Target, a CENP-V/GFA domain-containing protein from Gammaproteobacteria: MENKTTGGCLCGQFRFETSSELIAPHFCHCGDCRKLYGAVGAGFVVLEDQTSMTGDLSIYETNGDSGNRKQHLFCGVCGTPVGERVDAYPGTLVFTPGTLDNPEAFVPEAHFWVSKKAPWTRLDDSLSQLDTQPEG

Starting antibody Fv: VH: EVQLVQSGAEVKKPGASVKVSCKASGYIFIAYKIHWVRQAPGQGLEWIGGIQPLFGYAFYRRKFQGRVTMTADTSTSTVYMELSSLRSEDTAVYYCARYLSNGTYAPAYWGQGTLVTVSS VL: DVQVTQSPSSLSASVGDRVTITCRSSQSLLDGYGRDQLSWYLHKPGKAPQLLIYEASNRASGVPDRFSGSGSGTDFTLTISSLQPEDFATYYCQQYKKQPYTFGQGTKVEIK

Computed backbone of the complex, before any changes:
Amino acid sequence: MENKTTGGCLCGQFRFETSSELIAPHFCHCGDCRKLYGAVGAGFVVLEDQTSMTGDLSIYETNGDSGNRKQHLFCGVCGTPVGERVDAYPGTLVFTPGTLDNPEAFVPEAHFWVSKKAPWTRLDDSLSQLDTQPEG
Amino acid sequence: EVQLVQSGAEVKKPGASVKVSCKASGYIFIAYKIHWVRQAPGQGLEWIGGIQPLFGYAFYRRKFQGRVTMTADTSTSTVYMELSSLRSEDTAVYYCARYLSNGTYAPAYWGQGTLVTVSS
Amino acid sequence: DVQVTQSPSSLSASVGDRVTITCRSSQSLLDGYGRDQLSWYLHKPGKAPQLLIYEASNRASGVPDRFSGSGSGTDFTLTISSLQPEDFATYYCQQYKKQPYTFGQGTKVEIK
């Protein structure tokens, strides 16, 4: 009845289902995302209290320049980068669009950290471009 | 109940700026973009742009680029639209609107409108 | 930019009449998943616009059954099966597939 978005990791041991809006779908060109995701980061935000998850995620923790804690979530079995939790945005989860069962659900709206963009990444769209990312 | 309540009517001289507010309630503010649409006297509806409050990124129709700024204050659930270098043809009713749902970016919930009059 | 064009620009009708308004898009409004990114609005002077139809054919919550939308791709129709006194207004189609989102020029429905 309700539109539900589903996804998970490559091996399937981690799964999610959400009735949340897919909030602020974006690309991220920062150096951390380049290393974590291999070329460019991408994500969308869901409301945690509208999301159910099964399976286990491993965590790699970092602190941003502002001091906000980030938990980078990935499948410990297959290595799929799943998303992150960011202390600056309590009550939210970030998922990577690669986890979506239905890729049509991801419609990006903005590029973050274009000041850090790799020279081989081309921005050939009309999406909003931010030099950095707002911290909250 | 989704509600968008706008600031009151403004009268401005050419060359001035106007800042219209739109206070949202009845839904999770960061979850939805807010669009701005105007209607000049005797004209149809014209989309201006919008803003995603979570990260504060905005997107503008090209003809307004450079004259319009949209911002959001998550602590008050309020978006703002500022239009600078006003001209007489900017006289219009300005509406804020929230779109319907995920994947359906049709404005569905509208503010009451704010009349901005630009006259010498 | 995607242009949407309405026909007619105005019409006169009586209570109880069937009214048909068309909207033509300069580009297909189907997304990659078969959904038409087209909406219809009712607008009266001094009031905010009211969403009637989204995704070409889906009636918005609280909108009476007499309003229906049809069409796909580039050609769309709003039908009012039996006009009521409150239906005399200006109607707009809007595409939301590609920014800038654009409205049709409007169709004014007047009392005959």
């Amino acid at each position: 009845m309700e539109n539900k978005t589903t996804g998970g990791c490559l091996c399937g041991q981690f799964r999610f289902e959400t009735s949340s809006e897919l909030i602020a779908p974006h690309f991220c060109h920062c150096g951390d995302c380049r290393k974590l995701y291999g070329a460019v980061g991408a994500g969308f935000v869901v409301l945690e209290d509208q999301t159910s998850m099964t399976g286990d995620l491993s965590i790699y923790e970092t602190n941003g320049d502002s001091g906000n804690r980030k938990q980078h979530l990935f499948c410990g079995v297959c290595g799929t980068p799943v998303g992150e939790r960011v202390d600056a945005y309590p009550g939210t989860l970030v998922f990577t669009p690669g986890t979506l069962d239905n890729p049509e659900a991801f419609v990006p709206e903005a590029h973050f950290w274009v000041s850090k963009k790799a020279p081989w990444t081309r921005l050939d769209d009309s999406l909003s471009q931010l030099d950095t990312q707002p911290e909250g | 109940e989704v509600q968008l309540v706008q600031s009151g009517a403004e009268v401005k001289k050419p060359g001035a700026s106007v800042k219209v507010s739109c206070k949202a309630s009845g839904y999770i503010f960061i979850a939805y973009k807010i669009h701005w649409v105007r209607q000049a006297p005797g004209q149809g509806l014209e989309w201006i742009g919008g803003i995603q409050p979570l990260f504060g990124y905005a997107f503008y129709r090209r003809k307004f680029q450079g004259r319009v700024t949209m911002t959001a204050d998550t602590s008050t659930s309020t978006v703002y639209m500022e239009l600078s270098s006003l001209r007489s043809e900017d006289t219009a009713v300005y509406y804020c609107a929230r779109y319907l749902s995920n994947g359906t970016y049709a404005p569905a919930y509208w503010g009451q409108g704010t009349l901005v009059t630009v006259s010498s | 930019d995607v242009q949407v064009t309405q026909s007619p620009s105005s019409l006169s009708a009586s209570v109880g009449d069937r009214v048909t308004i068309t909207c033509r898009s300069s580009q297909s409004l189907l997304d990659g998943y078969g959904r038409d990114q087209l909406s219809w609005y009712l607008h009266k002077p001094g009031k905010a616009p009211q969403l009637l139809i989204y995704e070409a054919s889906n009636r918005a919550s609280g909108v009476p059954d007499r309003f229906s939308g049809s069409g796909s791709g580039t050609d769309f129709t709003l039908t009012i099966s039996s006009l009521q006194p409150e239906d005399f207004a200006t109607y707009y189609c809007q595409q939301y597939k590609k920014q800038p989102y654009t409205f049709g020029q409007g169709t004014k429905v007047e009392i005959k």

The site is mostly loops and strands, mixing hydrophobic residues such as I23, V45, Y89 and F112 with acidic ones such as E21, E104 and E109. Antibody residues are marked VH or VL, and unmarked residues belong to the target. Numbering is sequential along each chain. All structures are computed models, and the binding outcomes are predictions drawn from them, not measurements. The parent is the best design so far.

## VH position 32

Q: Does VH Y32->H make this binder stickier to the target?

A: Yes, it is predicted to be stickier, and becomes the parent. The smaller CDR-H1 ring still rests against E21, while VH N102 gains a hydrogen bond to the L22 backbone. The benefit may therefore be indirect.

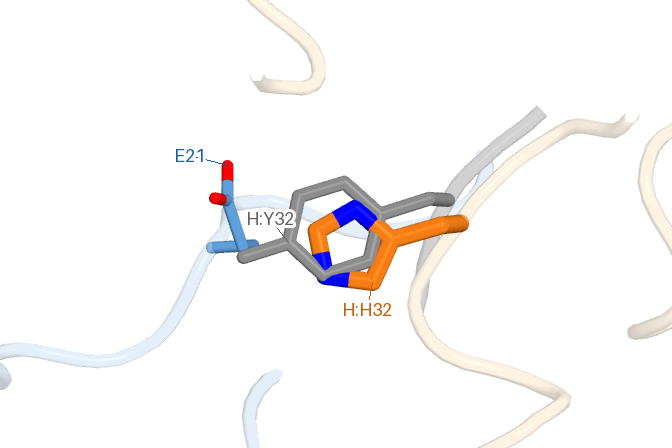
VH Y32->H beside E21, with the old side chain gray, the new one orange and the target blue. Dashes in these pictures mark polar contacts in a single prediction; a bond that most other predictions lack is treated as absent in the text.

## VH position 57

Q: How does VH Y57->V affect recognition of the target?

A: Predicted recognition suffers. This CDR-H2 tyrosine contacts A24, E109, A110, F112 and L130, and hydrogen-bonds to E109. Valine keeps A110, F112 and L130, but has no hydroxyl and seems too short to reach the others.

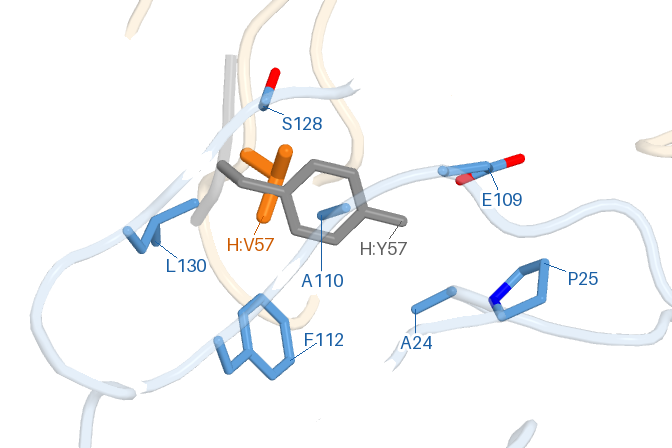
VH Y57->V near A24, E109, A110, F112 and L130.

## VL position 33

Q: Is the VL Y33->F variant worse at binding than the parent?

A: No, they are predicted to be comparable, and the parent stays. The CDR-L1 ring still lies against E104 but loses its hydrogen bond to that residue's backbone, suggesting the bond adds little.

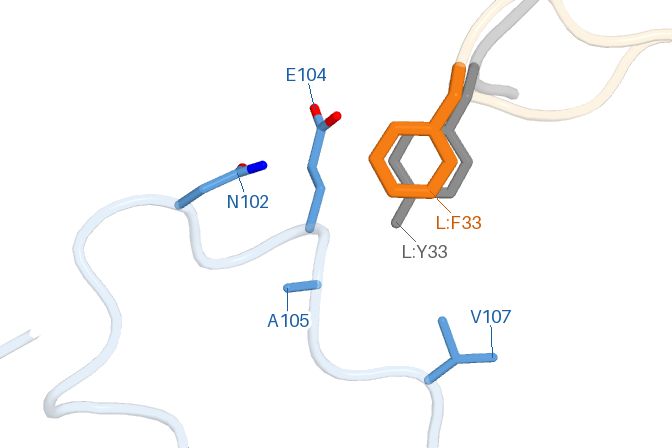
VL Y33->F near E104, A105 and V107.

## VH position 57

Q: Is VH Y57->F better, worse or the same as the parent for binding?

A: Worse, by prediction. Phenylalanine retains A110, F112 and L130 but loses A24 and E109. Since only the hydroxyl is removed, its bond to E109 probably matters.

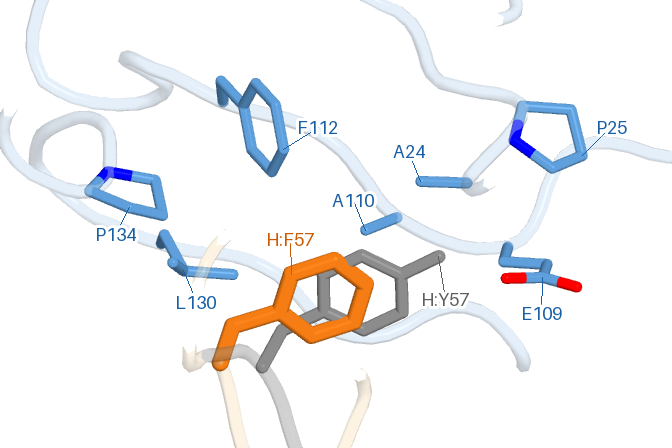
VH Y57->F near A24, E109, F112 and L130.

## VH positions 31 and 55, VL position 33

Q: Are VH A31->L, VH F55->R and VL Y33->L together a gain or a loss for binding?

A: A large predicted loss. The complex cannot be modelled reliably, so the new contacts are unknown. In the parent, VH A31 touches I23, VL Y33 meets E104, and VH F55 sits among A24, V45, Y89 and F112. Putting charged arginine in that hydrophobic patch is a plausible cause, but no substitution is isolated.

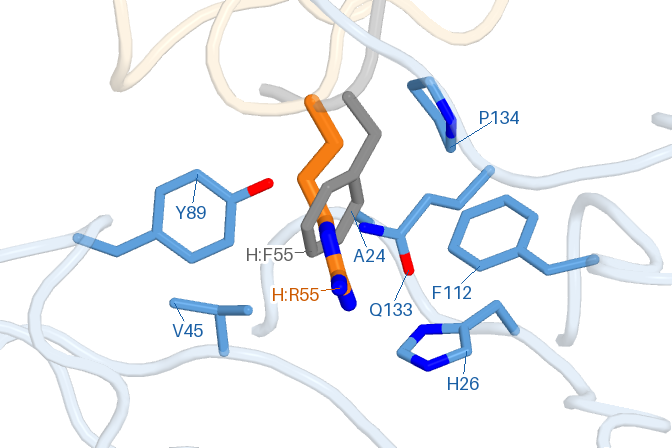
VH F55->R near A24, V45, Y89 and F112.

## VH position 57

Q: Does VH Y57->T make the binder stickier?

A: No, it is expected to be less sticky. Threonine only grazes A110 and F112, and its hydroxyl apparently cannot reach E109. A new hydrogen bond from VH N102 to E21 does not compensate.

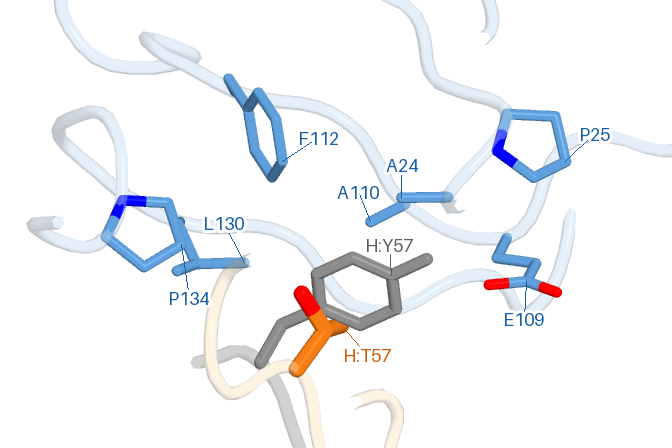
VH Y57->T near E109, A110 and F112.

## VH position 57

Q: What does VH Y57->M do to recognition?

A: Predicted recognition suffers greatly. Flexible methionine keeps only A24 and F112 and loses the E109 bond. VH K33 also stops packing against E109, which may deepen the loss.

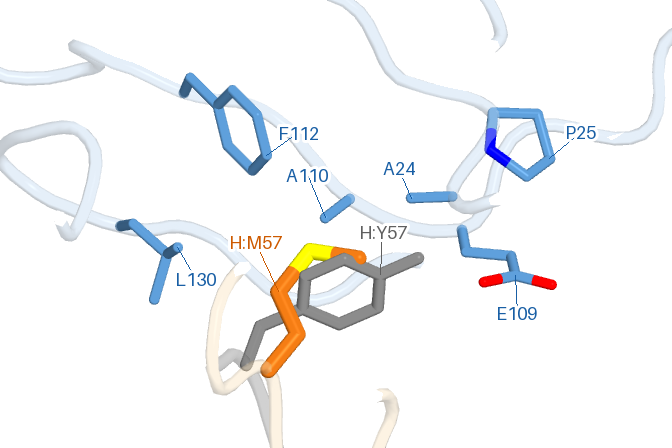
VH Y57->M near A24, E109 and F112.

## VH position 59

Q: Is the VH F59->N variant worse at binding than the parent?

A: No, the predictions are comparable, so phenylalanine stays. Asparagine turns a glancing CDR-H2 contact with S128 into a hydrogen bond, which perhaps only repays the cost of displacing water.

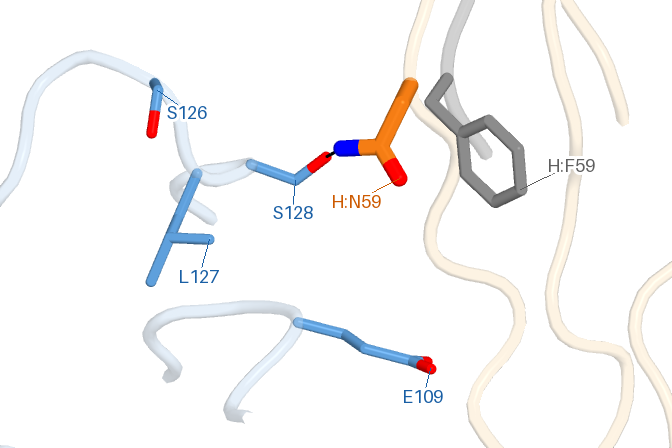
VH F59->N near S126, L127 and S128.

## VH position 102

Q: Is VH N102->V better, worse or the same for binding?

A: Far worse in the model. This CDR-H3 asparagine contacts E21, bonds to it through its own backbone, and also hydrogen-bonds to the L22 backbone. Nonpolar, branched valine keeps the E21 contact but loses both bonds, the likely cause.

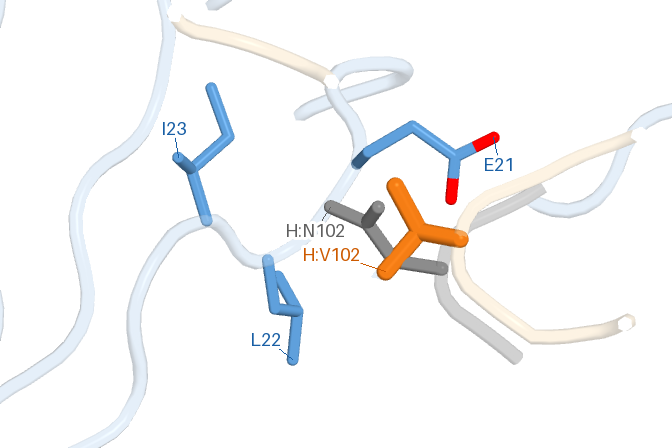
VH N102->V near E21, L22 and I23.

## VH positions 31, 52 and 54

Q: Is combining VH A31->S, VH Q52->N and VH L54->F a gain or a loss?

A: A predicted loss. Serine adds E21 to the I23 contact, asparagine trades A24 for a hydrogen bond to E109, and phenylalanine adds T92 to I23, V45 and Y89. Meanwhile VH Y57 exchanges A24 for P134, and the VH A58 backbone loses its bond to S128. These mixed changes single out no cause.

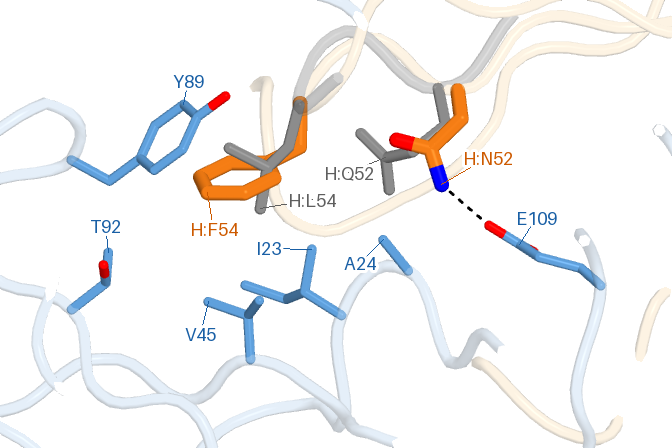
VH L54->F and VH Q52->N near I23, A24, Y89, T92 and E109.

## VH position 102

Q: Does VH N102->W make the binder stickier?

A: No, it is predicted to be far less sticky. Tryptophan touches E21 but makes neither of asparagine's hydrogen bonds. Its bulk may also disturb CDR-H1, since VH H32 no longer packs against E21, nor VH K33 against E109.

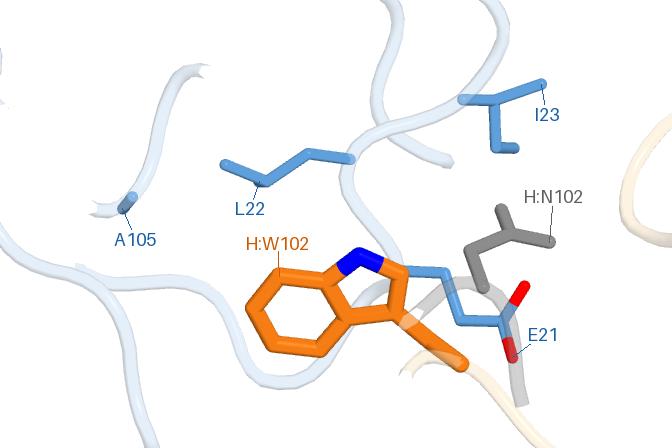
VH N102->W near E21, L22 and A105.

## VH position 33

Q: How does VH K33->Q affect recognition?

A: Predicted recognition improves, and this variant becomes the parent. Lysine's salt bridge to E109 gives way to a hydrogen bond from neutral glutamine. VH A31 gains contact with E21, VH Y57 swaps A24 for P134, and VL Y33 bonds to the F106 backbone. The backbones of VH A58 and VH N102 lose their bonds to S128 and E21, respectively. Glutamine may be cheaper to bury than lysine, though the contacts alone do not explain the gain.

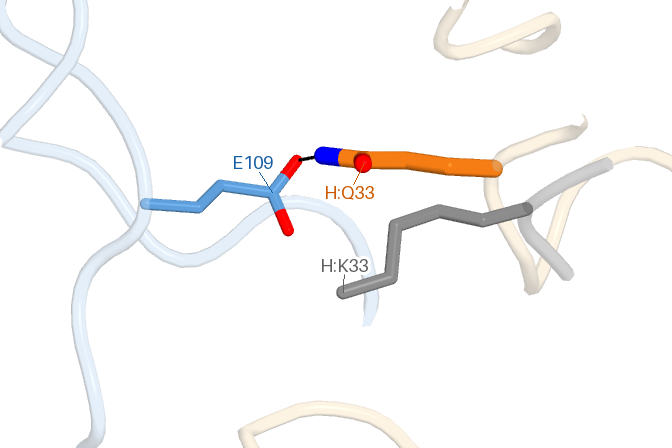
VH K33->Q beside E109.

## VH positions 31, 99 and 102

Q: Is the variant with VH A31->S, VH Y99->R and VH N102->Y worse at binding than the parent?

A: No, it is predicted to be better, and all three carry forward. Serine keeps E21 but leaves I23. Arginine forms a salt bridge with E109, which the old CDR-H3 tyrosine only brushes. VH Y102 gives up asparagine's L22 bond, lies against L22, P25 and V107, and hydrogen-bonds to the backbones of A105 and V107. VH I30 also gains I23, and VH H32 bonds to E21. The CDR-H3 changes look influential, but the credit cannot be divided.

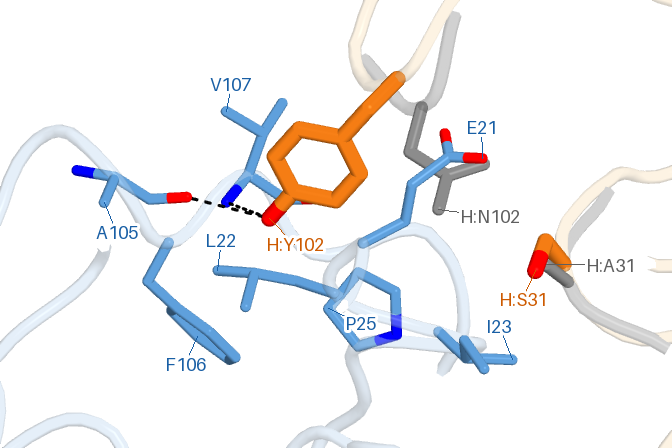
VH N102->Y and VH A31->S near E21, L22, P25, A105 and V107.

## VH position 102

Q: Is VH Y102->V better, worse or the same as this parent?

A: Worse, by prediction. Valine contacts E21, L22 and P25 but lacks the length and hydroxyl to bond with A105 and V107, which probably explains the drop. VH I30 also loses I23.

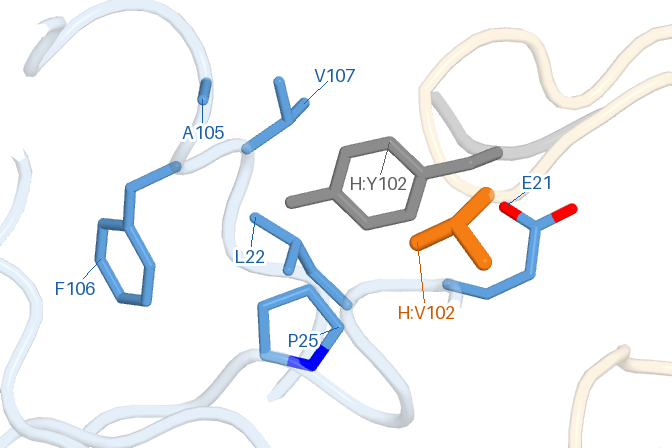
VH Y102->V near L22, P25, A105 and V107.

## VH positions 55 and 102, VL position 97

Q: Are VH F55->L, VH Y102->A and VL K97->S together a gain or a loss?

A: A computed loss. Leucine keeps A24, Y89 and F112 but misses H26, V45 and P134. Alanine loses both bonds to the target backbone and only skims E21 and L22. In CDR-L3, serine hardly meets S126, just like lysine. The two smaller VH side chains are the likelier causes, though neither is isolated.

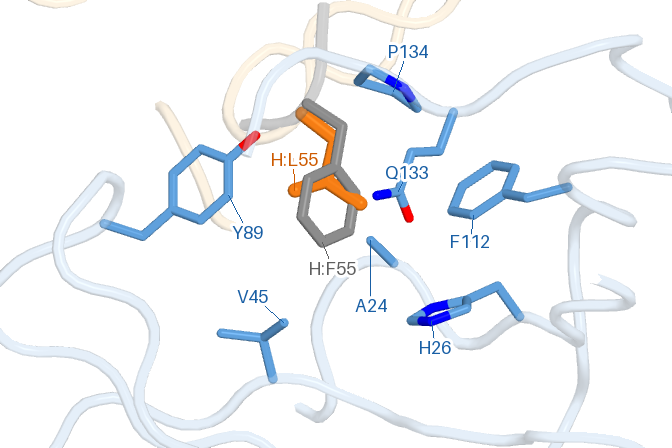
VH F55->L near H26, V45, Y89, F112 and P134.

## VH position 31

Q: Does VH S31->W make the binder stickier?

A: No, it is modelled as less sticky. Tryptophan adds S20, I23 and L47 to serine's E21 contact, but neighbouring VH H32 loses its hydrogen bond to E21. The added surface seemingly does not repay that disruption.

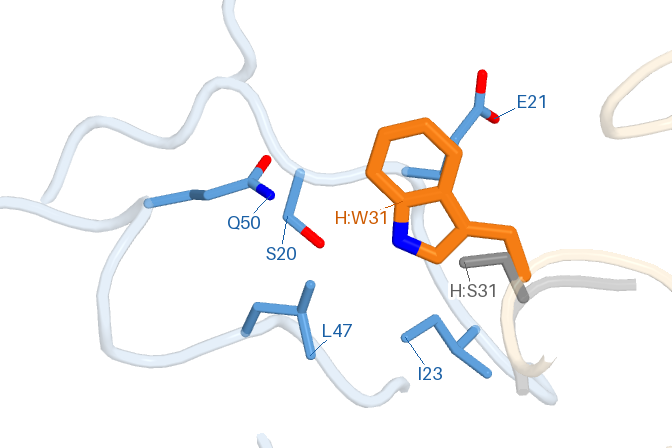
VH S31->W near S20, E21, I23 and L47.

## VH position 102

Q: What does VH Y102->F do to recognition?

A: Predicted recognition suffers greatly. Without the hydroxyl, both bonds to the target backbone vanish and the ring only brushes E21, L22 and A105. VH I30 loses I23 too. The hydroxyl appears to hold the ring in place, and an unanchored ring may fit less well than compact valine.

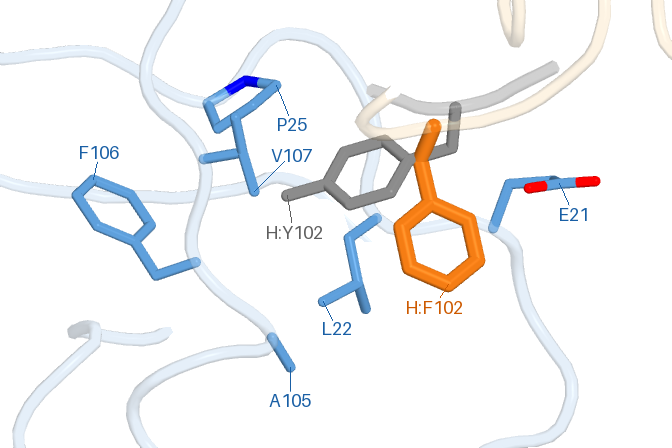
VH Y102->F near L22, P25, A105 and V107.

## The best design

The best design carries VH A31->S, VH Y32->H, VH K33->Q, VH Y99->R and VH N102->Y, with VL unchanged. It is predicted to bind far better than the start, and its interface is modelled with confidence.

Final sequence: VH: EVQLVQSGAEVKKPGASVKVSCKASGYIFISHQIHWVRQAPGQGLEWIGGIQPLFGYAFYRRKFQGRVTMTADTSTSTVYMELSSLRSEDTAVYYCARRLSYGTYAPAYWGQGTLVTVSS VL: DVQVTQSPSSLSASVGDRVTITCRSSQSLLDGYGRDQLSWYLHKPGKAPQLLIYEASNRASGVPDRFSGSGSGTDFTLTISSLQPEDFATYYCQQYKKQPYTFGQGTKVEIK

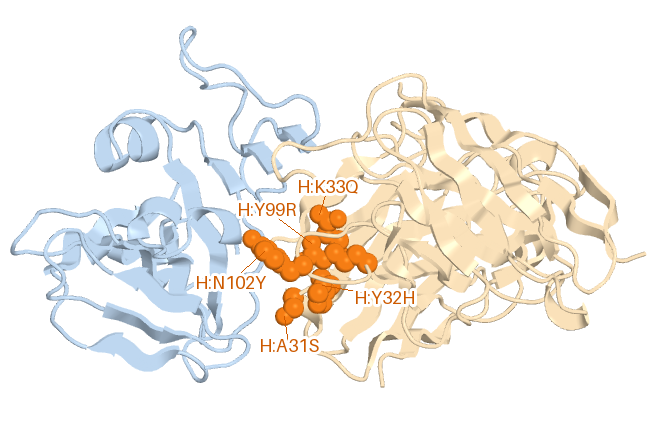
The whole final complex, with the target pale blue, the binder pale orange and the changed side chains as orange spheres.

## What this target wants

The predictions favor tyrosines that both pack and hydrogen-bond. VH Y57 covers A110, F112 and L130 while bonding to E109, and VH Y102 reaches from L22 and P25 to the backbones of A105 and V107. They also favor polar partners for two target acids: VH Q33, VH R99 and VH Y105 around E109, and VH H32 at E21.

VH L54 and VH F55 cover the hydrophobic patch around V45 and Y89 and seem worth keeping, although both are changed only in combinations. VH position 59 and the VL Y33 hydroxyl appear more forgiving.

The models argue against shortening either key tyrosine or removing its hydroxyl, against tryptophan at VH positions 31 and 102, and tentatively against charge at VH position 55. Extra contacts alone do not ensure better predicted binding.